Editing a nanobody against an Actinomycetes SH3b domain-containing protein

The target was an SH3b domain-containing protein from Actinomycetes, and the binder was a 124-residue nanobody, numbered sequentially along its chain. All structures and outcomes here came from computation, not from experiment.

Target sequence: MGAALLATALLGGTAGVAAAAPEVGTQAARGYVTQGNLRKDPNLSAAIIVTIYNQWVDINCWIDAGPNGFGSNRWFKATYYGQTGYLSSGVVSSQPSVGHC

Starting design: QVQLVESGGGLVQTGDSLRLSCAASGRTFGVTLMGWFRQAPGKERELVAAIILESGSTYYADFAKGRFTISRDNAKNMLYLRMSSLKPEDTAVYYCAAVEVRRIGGGGYEEDYWGQGTQVTVSS

Computed backbone of the complex, before any changes:
Amino acid sequence: MGAALLATALLGGTAGVAAAAPEVGTQAARGYVTQGNLRKDPNLSAAIIVTIYNQWVDINCWIDAGPNGFGSNRWFKATYYGQTGYLSSGVVSSQPSVGHC
Amino acid sequence: QVQLVESGGGLVQTGDSLRLSCAASGRTFGVTLMGWFRQAPGKERELVAAIILESGSTYYADFAKGRFTISRDNAKNMLYLRMSSLKPEDTAVYYCAAVEVRRIGGGGYEEDYWGQGTQVTVSS
Repeated sequence: MGAALLATALLGGTAGVAAAAPEVGTQAARGYVTQGNLRKDPNLSAAIIVTIYNQWVDINCWIDAGPNGFGSNRWFKATYYGQTGYLSSGVVSSQPSVGHC
Repeated sequence: QVQLVESGGGLVQTGDSLRLSCAASGRTFGVTLMGWFRQAPGKERELVAAIILESGSTYYADFAKGRFTISRDNAKNMLYLRMSSLKPEDTAVYYCAAVEVRRIGGGGYEEDYWGQGTQVTVSS
């Protein structure tokens, strides 16, 4: 690893413990949310963890589940200030390319 | 803005039926889901039933299946919950809720609206 891994890595959410590498969450893709509810589960009836206003958020992965109200079943698992939950794809602009959850 | 006003709560006896109503008004065009939630003292608010407005698809919590029916009058913007075979454990404040989504510019957004709630008390 090049030492450079540096900063690097560790896969996914736990490996980042080492921190050094860019990699931990630093390579996570980002999406912009004007107003969207970060929910505990990928459906519109799920409890809201927090409402996000005018912020870039880390987008971890996508999953298709219940209807999201925008004519799609697509949800993003996302992390915002240490809280992880699900955003309707319809509230995320500048959607990044991410993998399936 | 969406306003939701519940009615139809009250004191009833075990085994009774009761129909809750929720009148929706304001900017309701973008409402995509409506539902009923309840909160008993000392417990978290929980889903009772929901309906997706475009498709009419319904969803029920396990405790509600077979006893409660959600329905909607689209022309009047009314949501109903018919509750039958009521039990003391159904005692709670029942809330009407709606989820609005809108597309604005390059993004969309989502907002939940809640009524003030209506008390249902089921005595033995």

The starting design sat on the target mainly through CDR3. Its Glu110 and Asp112 each hydrogen-bonded to target Asn37 and formed a salt bridge with target Arg39, and Asp112 also rested on target Ile48. The backbones of binder Glu110 and Gly108 paired with those of target Gln35 and Gly90, respectively. Binder Tyr109 lay against target Gln35, while Thr32, Val101 and Arg103 covered the target's Gly69–Phe70 loop. Binder Leu33 and Leu47 met another target loop at Leu44 and Ser45.

Each round tested an edit on the best design so far, the incumbent, which was at first the starting design.

1. E111A shortened a CDR3 glutamate that only grazed target Gln35 and Asn37. The variant came out far behind in the prediction and was dropped. It could not be placed reliably on the target. Such light contacts did not explain the loss, though a long polar side chain here may help shape the loop.

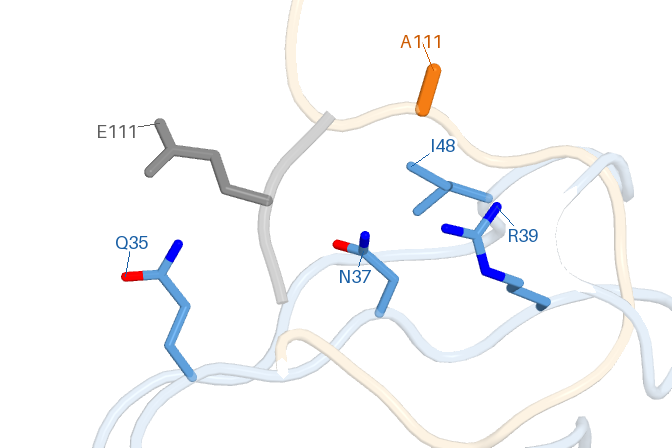
E111A laid onto the incumbent's pose near target Gln35, Asn37, Arg39 and Ile48, with the old side chain gray, the new one orange and target residues blue. Each close-up shows one of several predicted models, with close polar atoms joined by dashes; some don't hold up in repeat predictions, and the text doesn't count them.

2. V99W put a large ring in place of a CDR3 valine at the fringe of target Arg39 and Leu44. It was predicted to be strongly deleterious and was not kept. Trp99 packed against target Leu44, and binder Phe37 and Glu110 gained contacts, but Thr32 and Val101 left target Gly69, and Leu47 left target Ser45. The added bulk probably shifted the binder on its site.

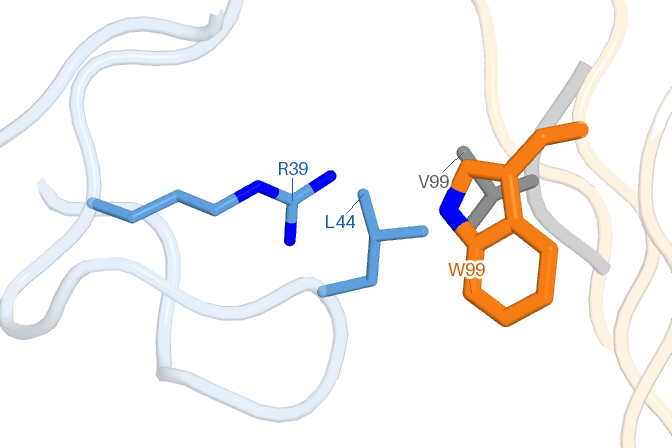
V99W beside target Arg39 and Leu44.

3. E111I made the glutamate skirting target Gln35 and Asn37 branched and nonpolar. The result was expected to be a much weaker binder, so the incumbent stayed. No dependable pose emerged. As with alanine, losing the long polar side chain may have unsettled CDR3.

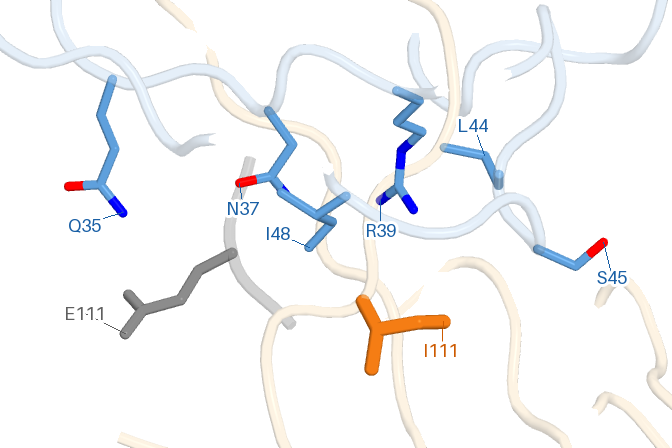
E111I laid onto the incumbent's pose near target Gln35, Asn37, Arg39 and Ile48.

4. V101L lengthened the CDR3 valine resting on target Gly69 and Phe70. The prediction put it far behind, and valine was retained. The variant's placement was uncertain. Glycine lets a partner approach the backbone closely, so there may have been no room for a longer side chain.

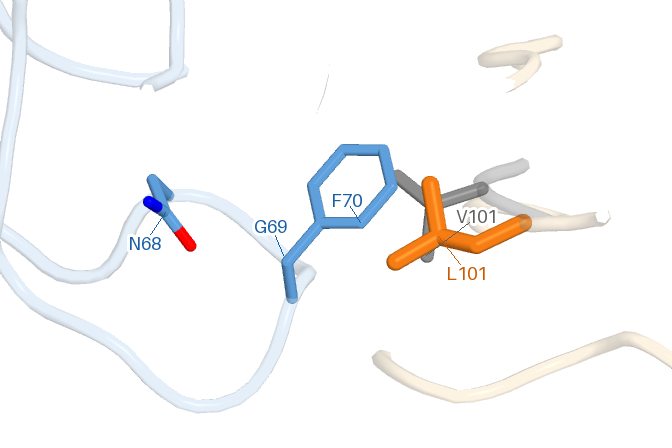
V101L beside target Asn68, Gly69 and Phe70.

5. E111Q removed the charge from the glutamate bordering target Gln35 and Asn37 while preserving its shape. It was predicted to be neutral and was not adopted. Gln111 hydrogen-bonded to target Gln35. Set beside alanine and isoleucine, this suggested that length and polarity mattered here more than charge.

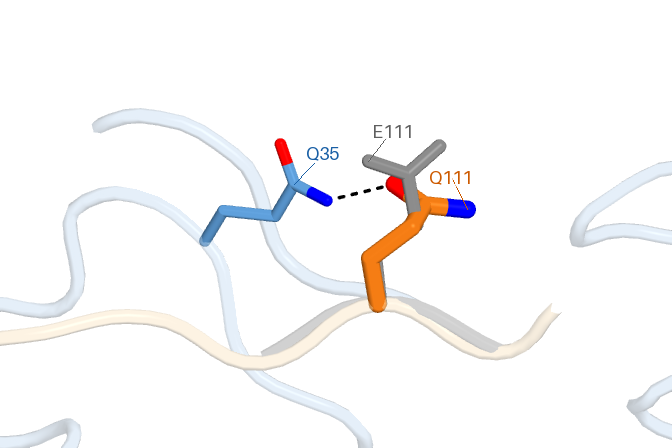
E111Q beside target Gln35, with the old binder laid onto the new pose.

6. E110L replaced the CDR3 glutamate that bonded to target Gln35, Asn37 and Arg39. A much weaker binder was expected, and the edit was discarded. No trustworthy pose was found. Leucine can neither hydrogen-bond through its side chain nor balance arginine's charge, which likely made it a poor partner for this polar strand.

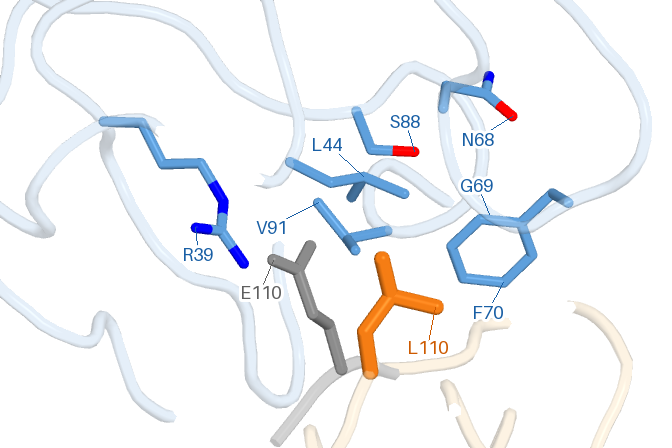
E110L near target Arg39, Leu44, Ser88 and Val91.

7. E110G removed the side chain that engaged target Asn37 and Arg39. This variant fell far behind in the prediction and was set aside. Its position on the target was unresolved. Glycine could in principle still pair with the backbone of target Gln35, but that apparently was not enough.

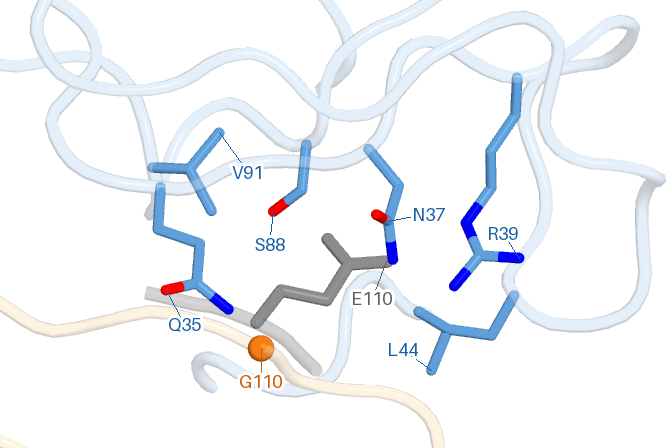
E110G laid onto the incumbent's pose near target Gln35, Asn37 and Arg39.

8. E110D shortened the same acid, the partner of target Gln35, Asn37 and Arg39, by one carbon. It was predicted to be deleterious, so glutamate remained. Asp110 kept the salt bridge and bonded to target Asn37, but the bonds to target Gln35 disappeared, as did binder Asp112's bond to target Asn37. New packing by binder Phe37 and Val99 did not compensate. The charge seemed to preserve the pose, while the shorter reach distorted the network.

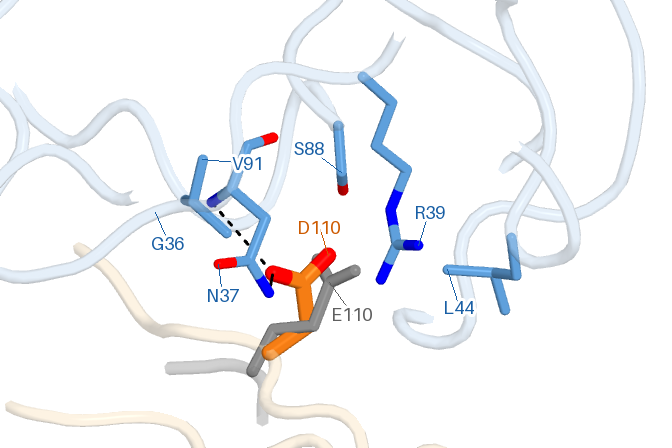
E110D near target Gly36, Asn37 and Arg39, with the old binder laid onto the new pose.

9. Y109G stripped away the CDR3 ring lying on target Gln35. The variant came out about level in the prediction, leaving the incumbent in place. Gly109 merely brushed target Gln35 and Phe70. Contacts shifted elsewhere: binder Tyr59 reached target Pro67, for example, while Glu110 lost a bond to target Asn37. The ring appeared dispensable, although these exchanges may have masked its contribution.

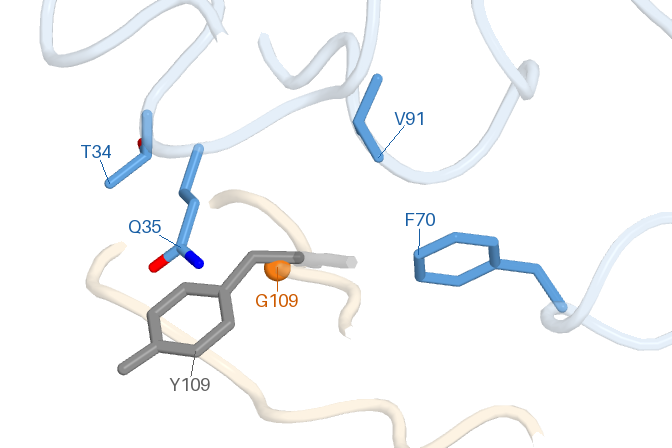
Y109G near target Thr34, Gln35, Phe70 and Val91.

10. W109 was the product of the edit Y109W, which enlarged the ring against target Gln35. It was expected to be a weaker binder and was not carried forward. Trp109 both packed against and hydrogen-bonded to target Gln35, and binder Glu110 reached target Val91. These gains did not explain the setback; the larger ring may have fitted awkwardly.

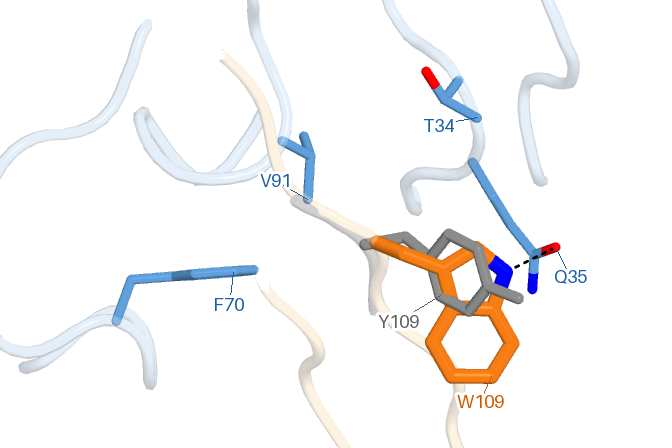
Y109W near target Thr34, Gln35, Phe70 and Val91.

11. T32N exchanged the CDR1 threonine touching target Gly69 for an amide. The edit was predicted to be highly deleterious, and threonine stayed. Asn32 kept that contact and added a hydrogen bond to the same glycine's backbone, so the contacts offered no explanation. Threonine's compact, branched shape may have suited CDR1 better.

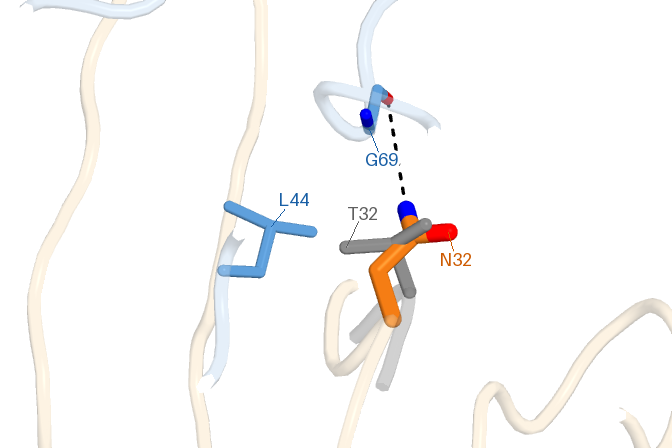
T32N beside target Leu44 and Gly69.

12. Y109R swapped the tyrosine on target Gln35 for a long, positive side chain. It came out behind in the prediction and was dropped. Arg109 packed against target Thr34 and Gln35, but neighboring binder Glu110 lost hydrogen bonds to target Gln35 and Asn37. Disturbing that network probably outweighed the extra packing.

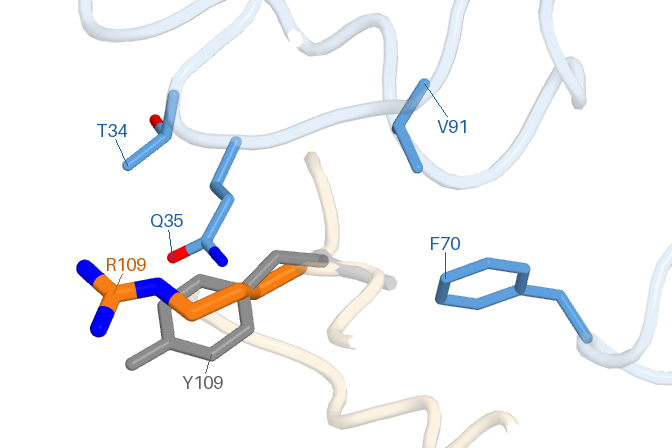
Y109R near target Thr34, Gln35, Phe70 and Val91.

13. E110N placed a shorter, uncharged amide where glutamate had engaged target Gln35, Asn37 and Arg39. The variant was expected to be a far weaker binder and was rejected. It had no reliable pose. Since the similarly sized aspartate had held one, the negative charge facing target Arg39 appeared crucial.

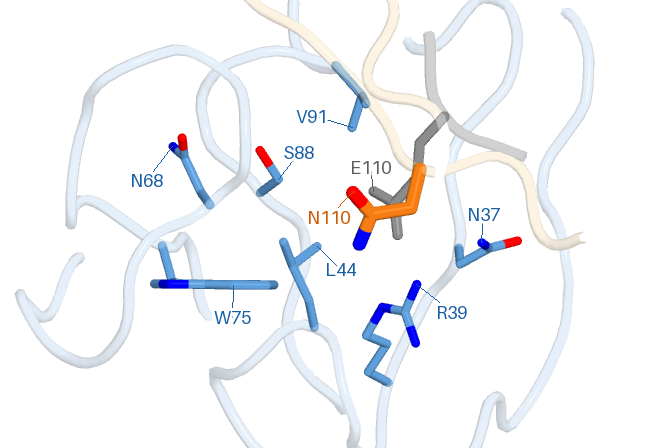
E110N laid onto the incumbent's pose near target Asn37, Arg39 and Leu44.

14. Y109L traded the ring on target Gln35 for a smaller aliphatic side chain. It came out ahead in the prediction and became the incumbent. Leu109 packed against target Thr34 as well as Gln35, and binder Ile104 also reached target Thr34. Leucine seemed to supply packing that glycine lacked, without tryptophan's bulk or arginine's disturbance of binder Glu110.

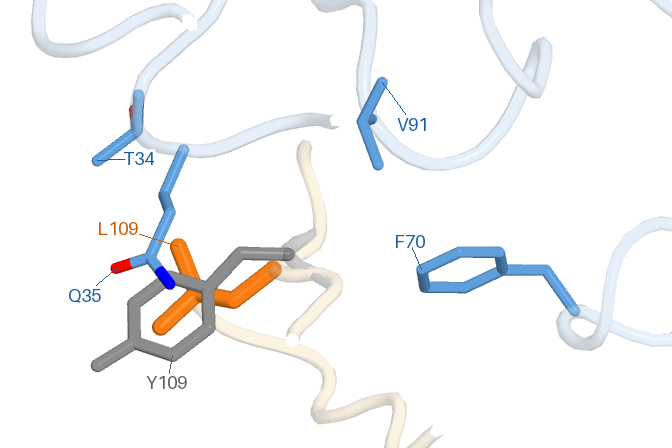
Y109L near target Thr34, Gln35, Phe70 and Val91.

15. A50E extended a CDR2 alanine that scarcely reached target Ser45. Predicted to be beneficial, it joined Y109L in the new incumbent. Glu50 hydrogen-bonded to target Ser45. The longer side chain presumably bridged a gap and gave the serine hydroxyl an acceptor, although charge and length were not tested separately.

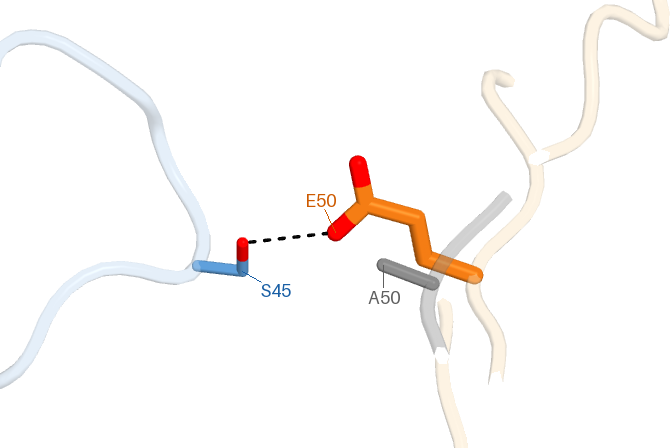
A50E beside target Ser45.

16. L109I moved the branch point of the leucine resting on target Thr34 and Gln35. The prediction showed a near tie, so leucine was kept. Ile109 covered the same residues; binder Arg103 picked up target Phe70, while Glu110 lost a backbone hydrogen bond to target Gln35. Either midsized aliphatic side chain seemed to fit.

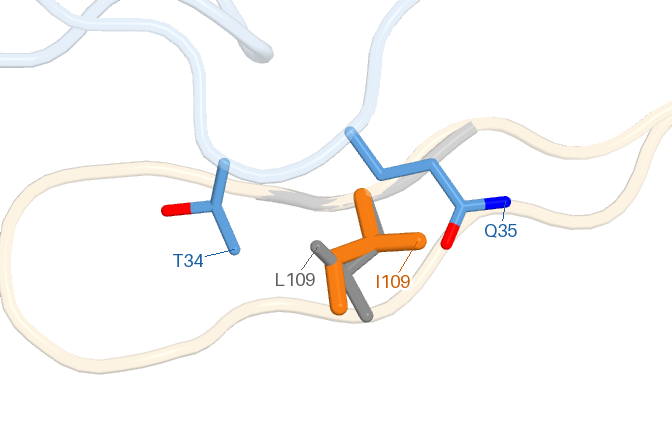
L109I beside target Thr34 and Gln35.

The best design overall carried A50E and Y109L. It came out far ahead of the starting design in the prediction, with a confidently modelled interface.

Final design: QVQLVESGGGLVQTGDSLRLSCAASGRTFGVTLMGWFRQAPGKERELVAEIILESGSTYYADFAKGRFTISRDNAKNMLYLRMSSLKPEDTAVYYCAAVEVRRIGGGGLEEDYWGQGTQVTVSS

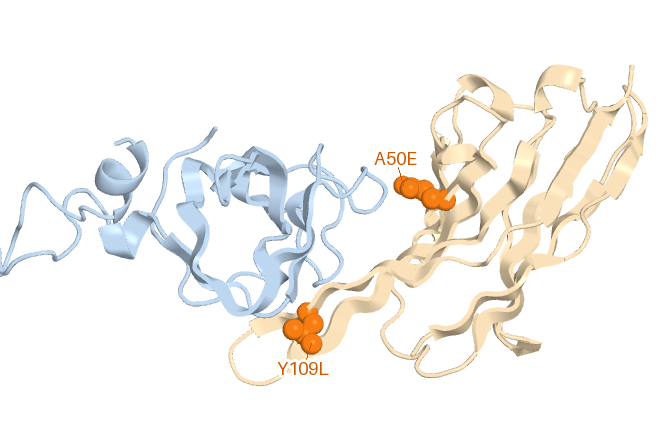
The final complex, with the target pale blue, the binder pale orange and the side chains that differ from the start as orange spheres.

The predictions favored a binder that presents acids to target Asn37 and Arg39 while pairing its backbone with target Gln35 and Gly90. Binder Glu110 appeared to need both its charge and its length. Asp112 shared that network but was never varied. Binder position 111 did best with glutamate or glutamine despite making little contact.

Around this core, the predictions favored leucine or isoleucine at binder position 109 against target Thr34 and Gln35, and glutamate at 50 reaching target Ser45. They also favored keeping binder Thr32 and Val101 on the target's Gly69–Phe70 loop, and Val99 by target Leu44. They disfavored uncharged or shortened side chains at binder position 110, alanine or isoleucine at 111, tryptophan or arginine at 109, and the larger replacements tried at 32, 99 and 101, even where these added a contact.